The target is small ribosomal subunit protein bS6 from Candidatus Paceibacterota.

Target sequence: MSLKILPKKEIRAYELTLLLPANLTSDELETARGELRELLKKHQATITEEADWGRKYLAYTIKHTGTRHNEANYLHWIVSTAPKQIAKLEFELHNAPRVIRHLLVVAEPKKNPAPTPTEEKQAV

Starting nanobody, numbered sequentially along the chain: QVQLVESGGGLVQVGGSLRLSCVVSGSTLGIKLMGWYRQAPGKRREMVADIFSDGMPLYAGSVKGRFTISRDNAKKTSYLQMNNVKPEDTGVYYCRLAKGAVYWGQGTQVTVSS

Every structure here, and every gain, loss or lack of change, is estimated by computation rather than measured.

Round 1 changes the binder's P to A at position 57 in CDR2 and R to Y at position 96 in CDR3. P57 rests against target A59 and Y60, with a backbone hydrogen bond to A59, while R96 forms a salt bridge with target E15. The pair is computed to be strongly unfavorable, and the starting design remains the incumbent. No reliable bound structure emerges. Tyrosine cannot supply the charge that pairs with E15, and alanine may loosen CDR2.

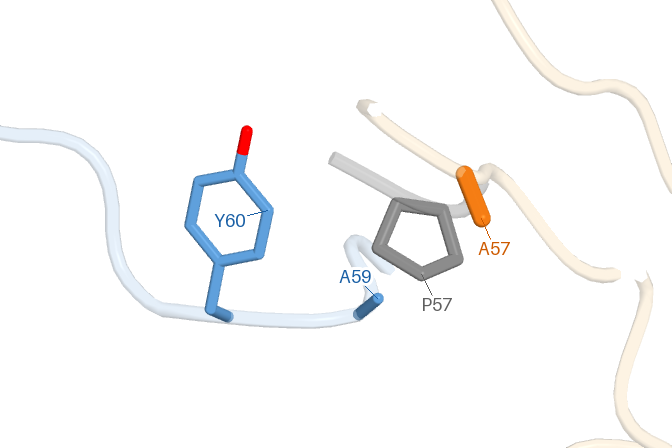
P to A at position 57 beside target A59 and Y60, with the old side chain gray, the new one orange and target residues blue. Each close-up shows one of several predicted models, with close polar atoms joined by dashes; the description keeps to bonds found in a majority of the models.

Round 2 makes two CDR2 replacements, L to Q at position 58 and Y to F at position 59. Binder L58 nestles among target L19, K56, Y57, L58 and Y74, and Y59 shares a backbone hydrogen bond with target Y57. Together they are predicted to impair binding severely. The variant cannot be placed with confidence. A polar amide in a largely hydrophobic patch is a plausible cause, though the lost hydroxyl may also matter.

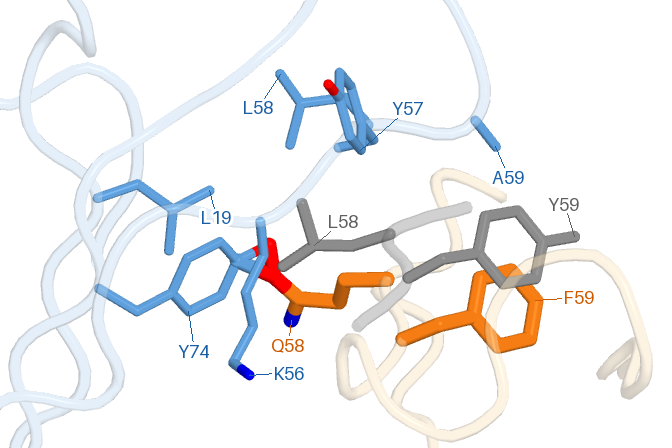
L to Q at position 58 and Y to F at position 59, with target L19, K56, Y57, L58 and Y74.

Round 3 pairs G to I at position 55 with Y to F at position 59. G55 only grazes target Y60, and Y59 bonds to the backbone of target Y57. The result is computed to be highly unfavorable, with no dependable binding geometry. The CDR2 turn may need glycine's flexibility, but F59 is shared with the previous round and could contribute to both losses.

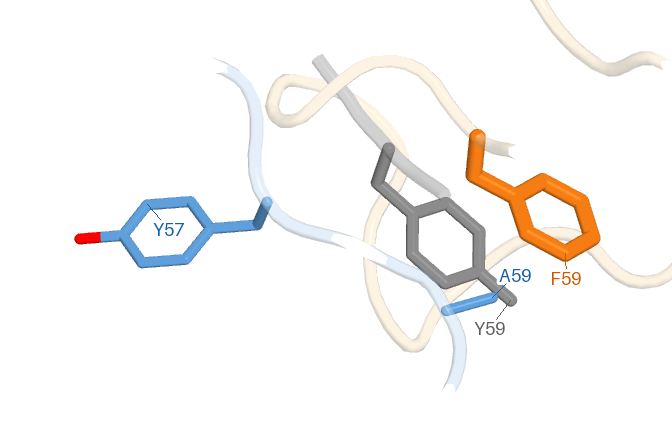
Y to F at position 59, near target Y57 and A59.

Round 4 moves to CDR3, with A to V at position 101 and V to I at position 102. A101 brushes target V105 and V106, while V102 lies against target E15 and V105. These replacements are predicted to impair binding. V101 now sits against V106, and I102 keeps V105 but loses E15, suggesting that extra bulk shifts this part of the loop.

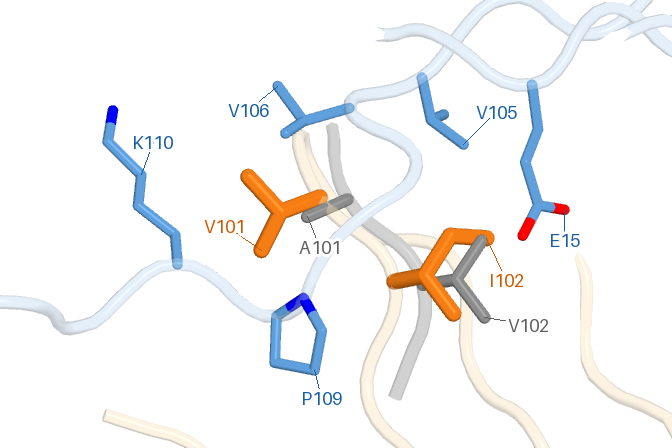
A to V at position 101 and V to I at position 102, with target E15, V105 and V106.

Round 5 tries M to Q at position 56 and A to E at position 98. M56 in CDR2 contacts target L58, I62 and R101, and A98 in CDR3 meets target V105. A large impairment of binding is predicted. There is no trustworthy complex to inspect, but both replacements put polar groups against hydrophobic side chains, where shedding water is probably costly.

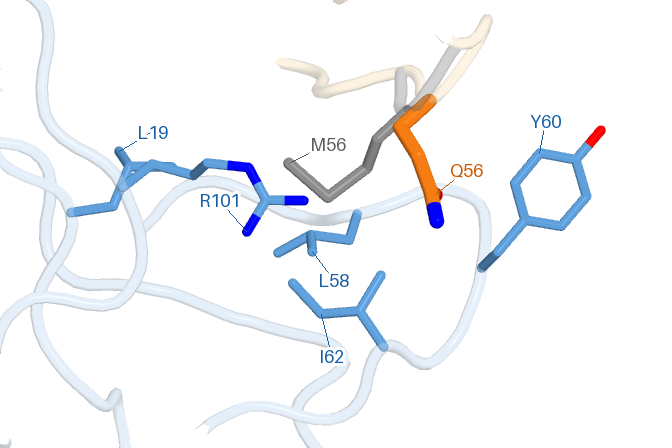
M to Q at position 56, overlaid on the incumbent's pose, with target L58, I62 and R101.

Round 6 changes D to E at position 54 and Y to H at position 59. D54 in CDR2 makes a salt bridge to target R101, and Y59 has its backbone bond to target Y57. The combination is computed to be unfavorable. Both interactions survive, although binder L58 loses contact with target Y57. That hints at a local shift without clearly explaining the result.

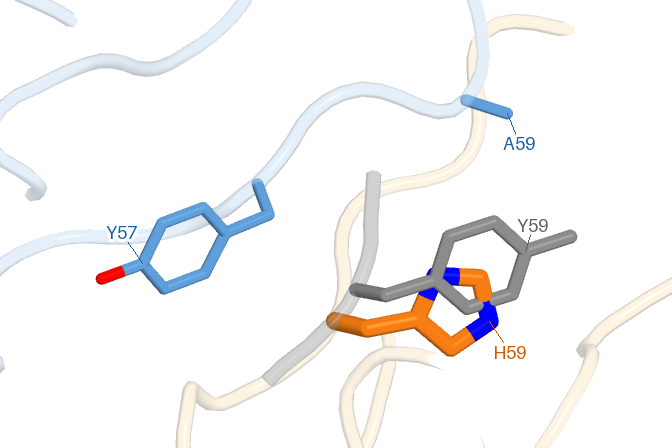
Y to H at position 59, beside target Y57 and A59.

Round 7 combines L to I at position 58 with G to R at position 100. Binder L58 occupies the patch around target L19, K56 and Y74, and G100 in CDR3 bonds backbone to backbone with target V106. The pair is predicted to improve binding, and both replacements enter the new incumbent. I58 retains only K56 and Y74, and R100 keeps the V106 bond. Binder Y37 loses its hydrogen bond to target Y74, and P57 its contact with target Y60. These sparser contacts do not explain the gain. Branched isoleucine may steady its strand, or replacing glycine may stiffen CDR3.

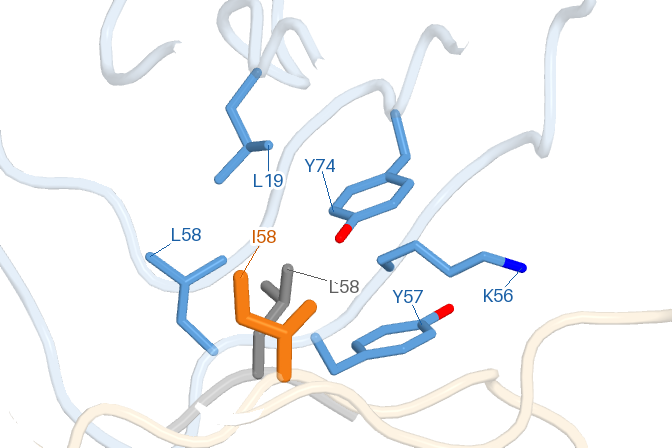
L to I at position 58, among target L19, K56, Y57, L58 and Y74.

Round 8 introduces M to E at position 56 and V to P at position 102. In the new incumbent, M56 touches target L58, Y60 and I62, while V102 touches target E15 and V105 and bonds to the V106 backbone. This variant is computed to be strongly unfavorable, and its placement is unresolved. Glutamate brings charge to a hydrophobic surface, and proline lacks the amide hydrogen that backbone pairing may require.

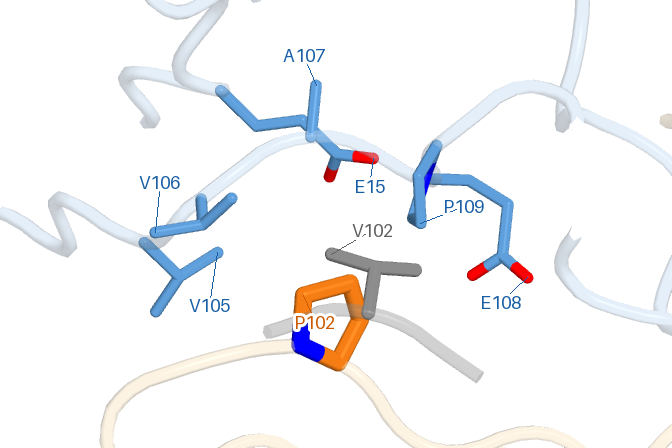
V to P at position 102, with target E15 and V105 through P109.

Round 9 tests D to N at position 50 and A to P at position 98. D50 in CDR2 hydrogen bonds to target Y74, and A98 leans on target V105. The replacements are predicted to impair binding greatly, leaving no convincing docked arrangement. Asparagine may accept the tyrosine's hydrogen bond less well, or proline may distort CDR3.

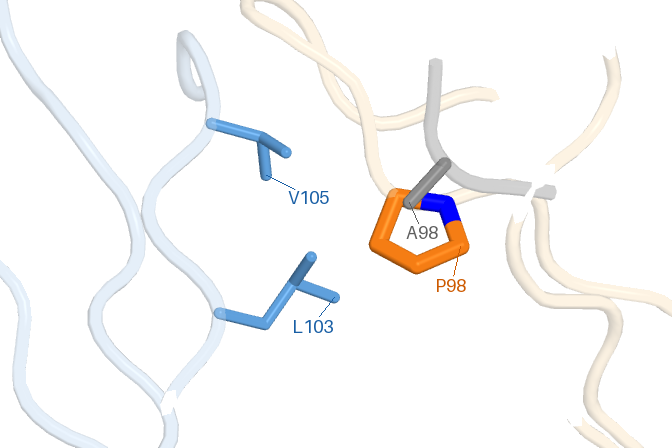
A to P at position 98, overlaid on the incumbent's pose, with target L103 and V105.

Round 10 changes Y to E at position 59 and Y to Q at position 103. Y59 pairs with the backbone of target Y57, whereas Y103 in CDR3 has no consistent target contact. The effect is computed to be very unfavorable. New contacts cannot be assigned, but either aromatic ring may help support the binder's own structure.

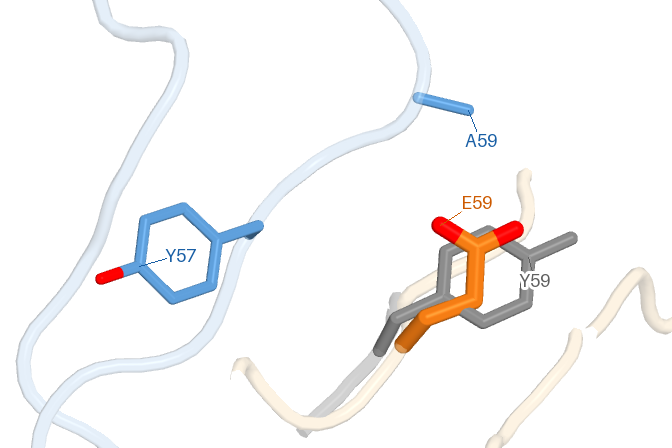
Y to E at position 59, overlaid on the incumbent's pose, with target Y57 and A59.

Round 11 brings D to F at position 50 and I to V at position 58. Both old residues meet target Y74, D50 through a hydrogen bond and I58 through packing that extends to target K56. Severely impaired binding is predicted, with no settled pose. Phenylalanine removes the hydrogen bond acceptor and may crowd Y74, while valine may leave a gap.

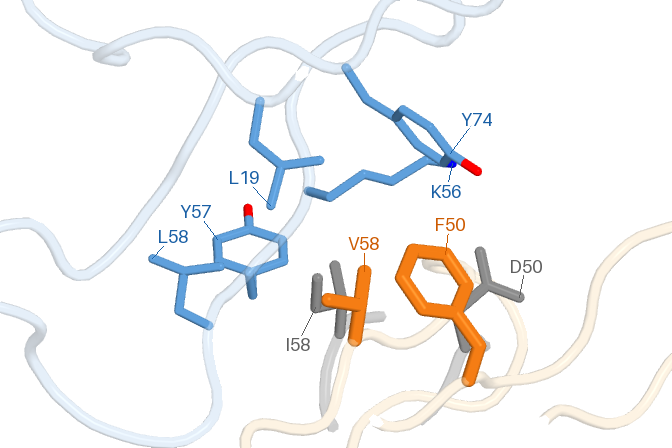
D to F at position 50 and I to V at position 58, with target L19, K56 and Y74.

Round 12 makes the replacements F to Y at position 52 and Y to F at position 103. F52 in CDR2 lies against target R101, and Y103 has no steady partner on the target. The exchange is computed to be unfavorable. Y52 keeps R101 and adds a hydrogen bond to target Y74, F103 skims target E108 and N112, and binder I58 reaches target L58. The added contacts leave the loss unexplained, though burying the new hydroxyl could cost more than its bond returns.

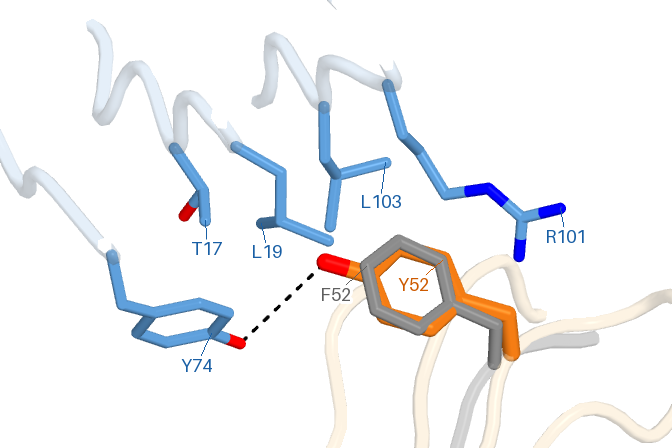
F to Y at position 52, with target T17, L19, Y74, R101 and L103.

Round 13 tries P to L at position 57 and V to A at position 102. P57 touches target A59 and bonds to its backbone, while V102 meets target E15, V105 and the V106 backbone. This pair is predicted to impair binding. L57 preserves the A59 interactions, and A102 loses only V105. Elsewhere, binder I58 gains target L19 and L58, R96 gains a hydrogen bond to target T17, and M56 loses target Y60. Lost packing or a more flexible CDR2 may outweigh those additions.

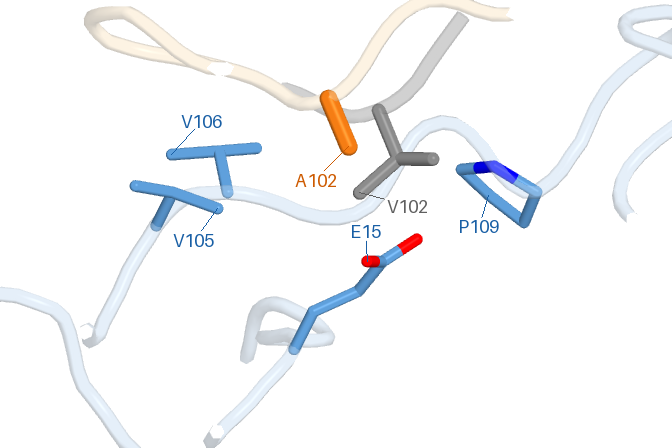
V to A at position 102, near target E15, V105 and V106.

Round 14 changes R to P at position 100 and V to P at position 102. Both old residues hydrogen bond to the backbone of target V106, and V102 also contacts target E15 and V105. The outcome is computed to be highly unfavorable, and no credible complex results. Two prolines probably deny CDR3 the shape and amide hydrogens needed to pair with this strand.

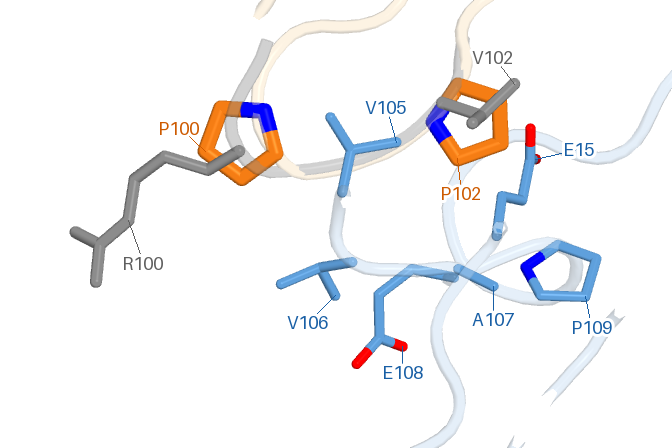
R to P at position 100 and V to P at position 102, with target E15 and V105 through P109.

Round 15 pairs F to W at position 52 with A to G at position 101. F52 rests on target R101, and binder A101 on target V106. The combination is computed to be favorable and becomes the incumbent. W52 spreads across target T17, L19, R101, H102 and L103. G101 only grazes target V106 and E108, and binder V102 loses its backbone bond to V106. The broad indole plausibly covers the sheet better, although its effect cannot be separated from the glycine's.

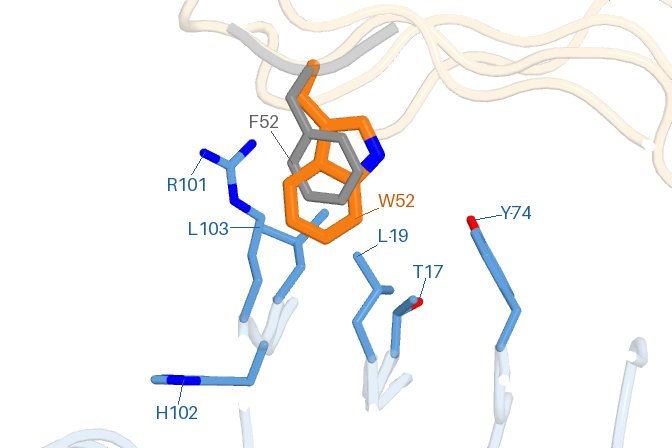
F to W at position 52, with target T17, L19, R101, H102 and L103.

Round 16 introduces Y to N at position 59 and R to H at position 100. The old residues make backbone hydrogen bonds to target Y57 and V106, respectively. The replacements are predicted to impair binding sharply. Both bonds disappear, leaving N59 in faint contact with target K56 and Y57, and H100 with target V105 and V106. Side chains apparently matter even where the backbone makes the bond, perhaps by setting its position.

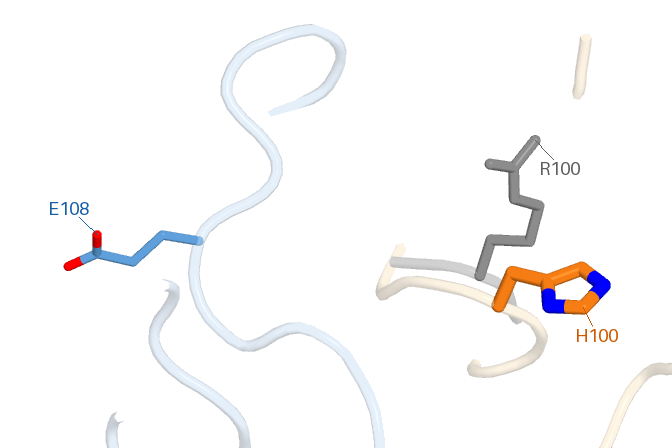
R to H at position 100, with target E108.

Round 17 changes L to Y at position 33 in CDR1 and D to N at position 54. L33 contacts target L103, and D54 pairs with the charge of target R101. The variant is computed to be unfavorable. Y33 still meets L103, but N54 loses the salt bridge and merely brushes target Y60, while binder R100 loses its bond to target V106. The missing charge is a likely contributor, and tyrosine's bulk may also displace CDR3.

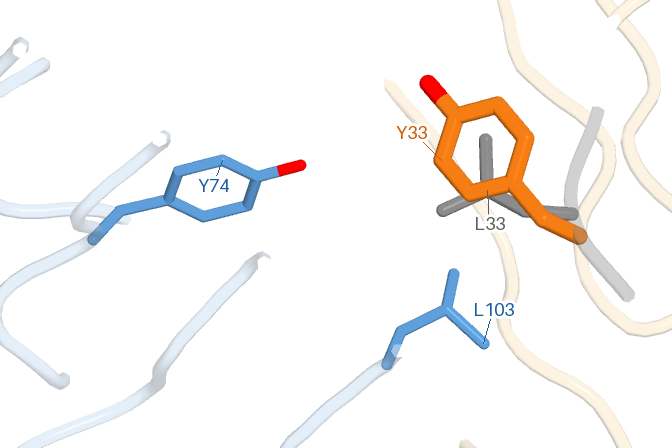
L to Y at position 33, near target Y74 and L103.

The best design is the incumbent from round 15. It carries F to W at position 52, L to I at position 58, G to R at position 100 and A to G at position 101. Together these are predicted to improve binding greatly over the start, with moderate confidence in the modelled interface.

Final sequence: QVQLVESGGGLVQVGGSLRLSCVVSGSTLGIKLMGWYRQAPGKRREMVADIWSDGMPIYAGSVKGRFTISRDNAKKTSYLQMNNVKPEDTGVYYCRLAKRGVYWGQGTQVTVSS

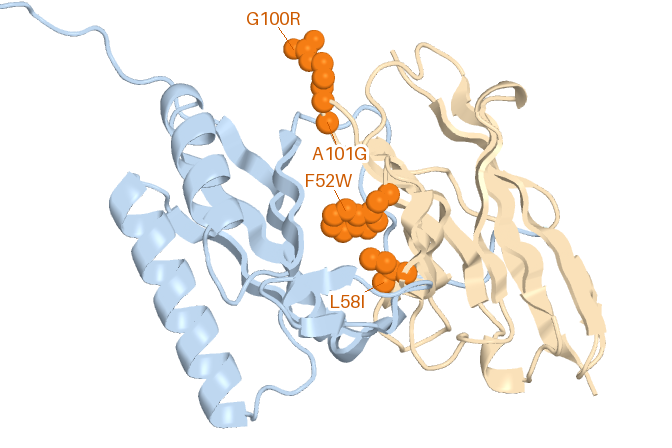
The final complex, with the target pale blue, the binder pale orange and side chains that differ from the start as orange spheres.

The predictions favor a binder that covers the target's sheet with hydrophobic side chains: a broad aromatic at position 52, methionine at 56 and isoleucine at 58. Framework Y37 and M47, never varied, cover target W53. The preferred designs also keep binder D50 for target Y74, D54 for target R101 and R96 for target E15. Backbone bonds hold both sides of the site, from binder P57 and Y59 to target A59 and Y57, and from binder R100 to target V106, with G101 and V102 following in CDR3.

The predictions disfavor polar replacements at binder positions 56 and 58, proline in CDR3, and every tested departure from Y59 or V102. Because all replacements come in pairs, these preferences for single positions remain inferences.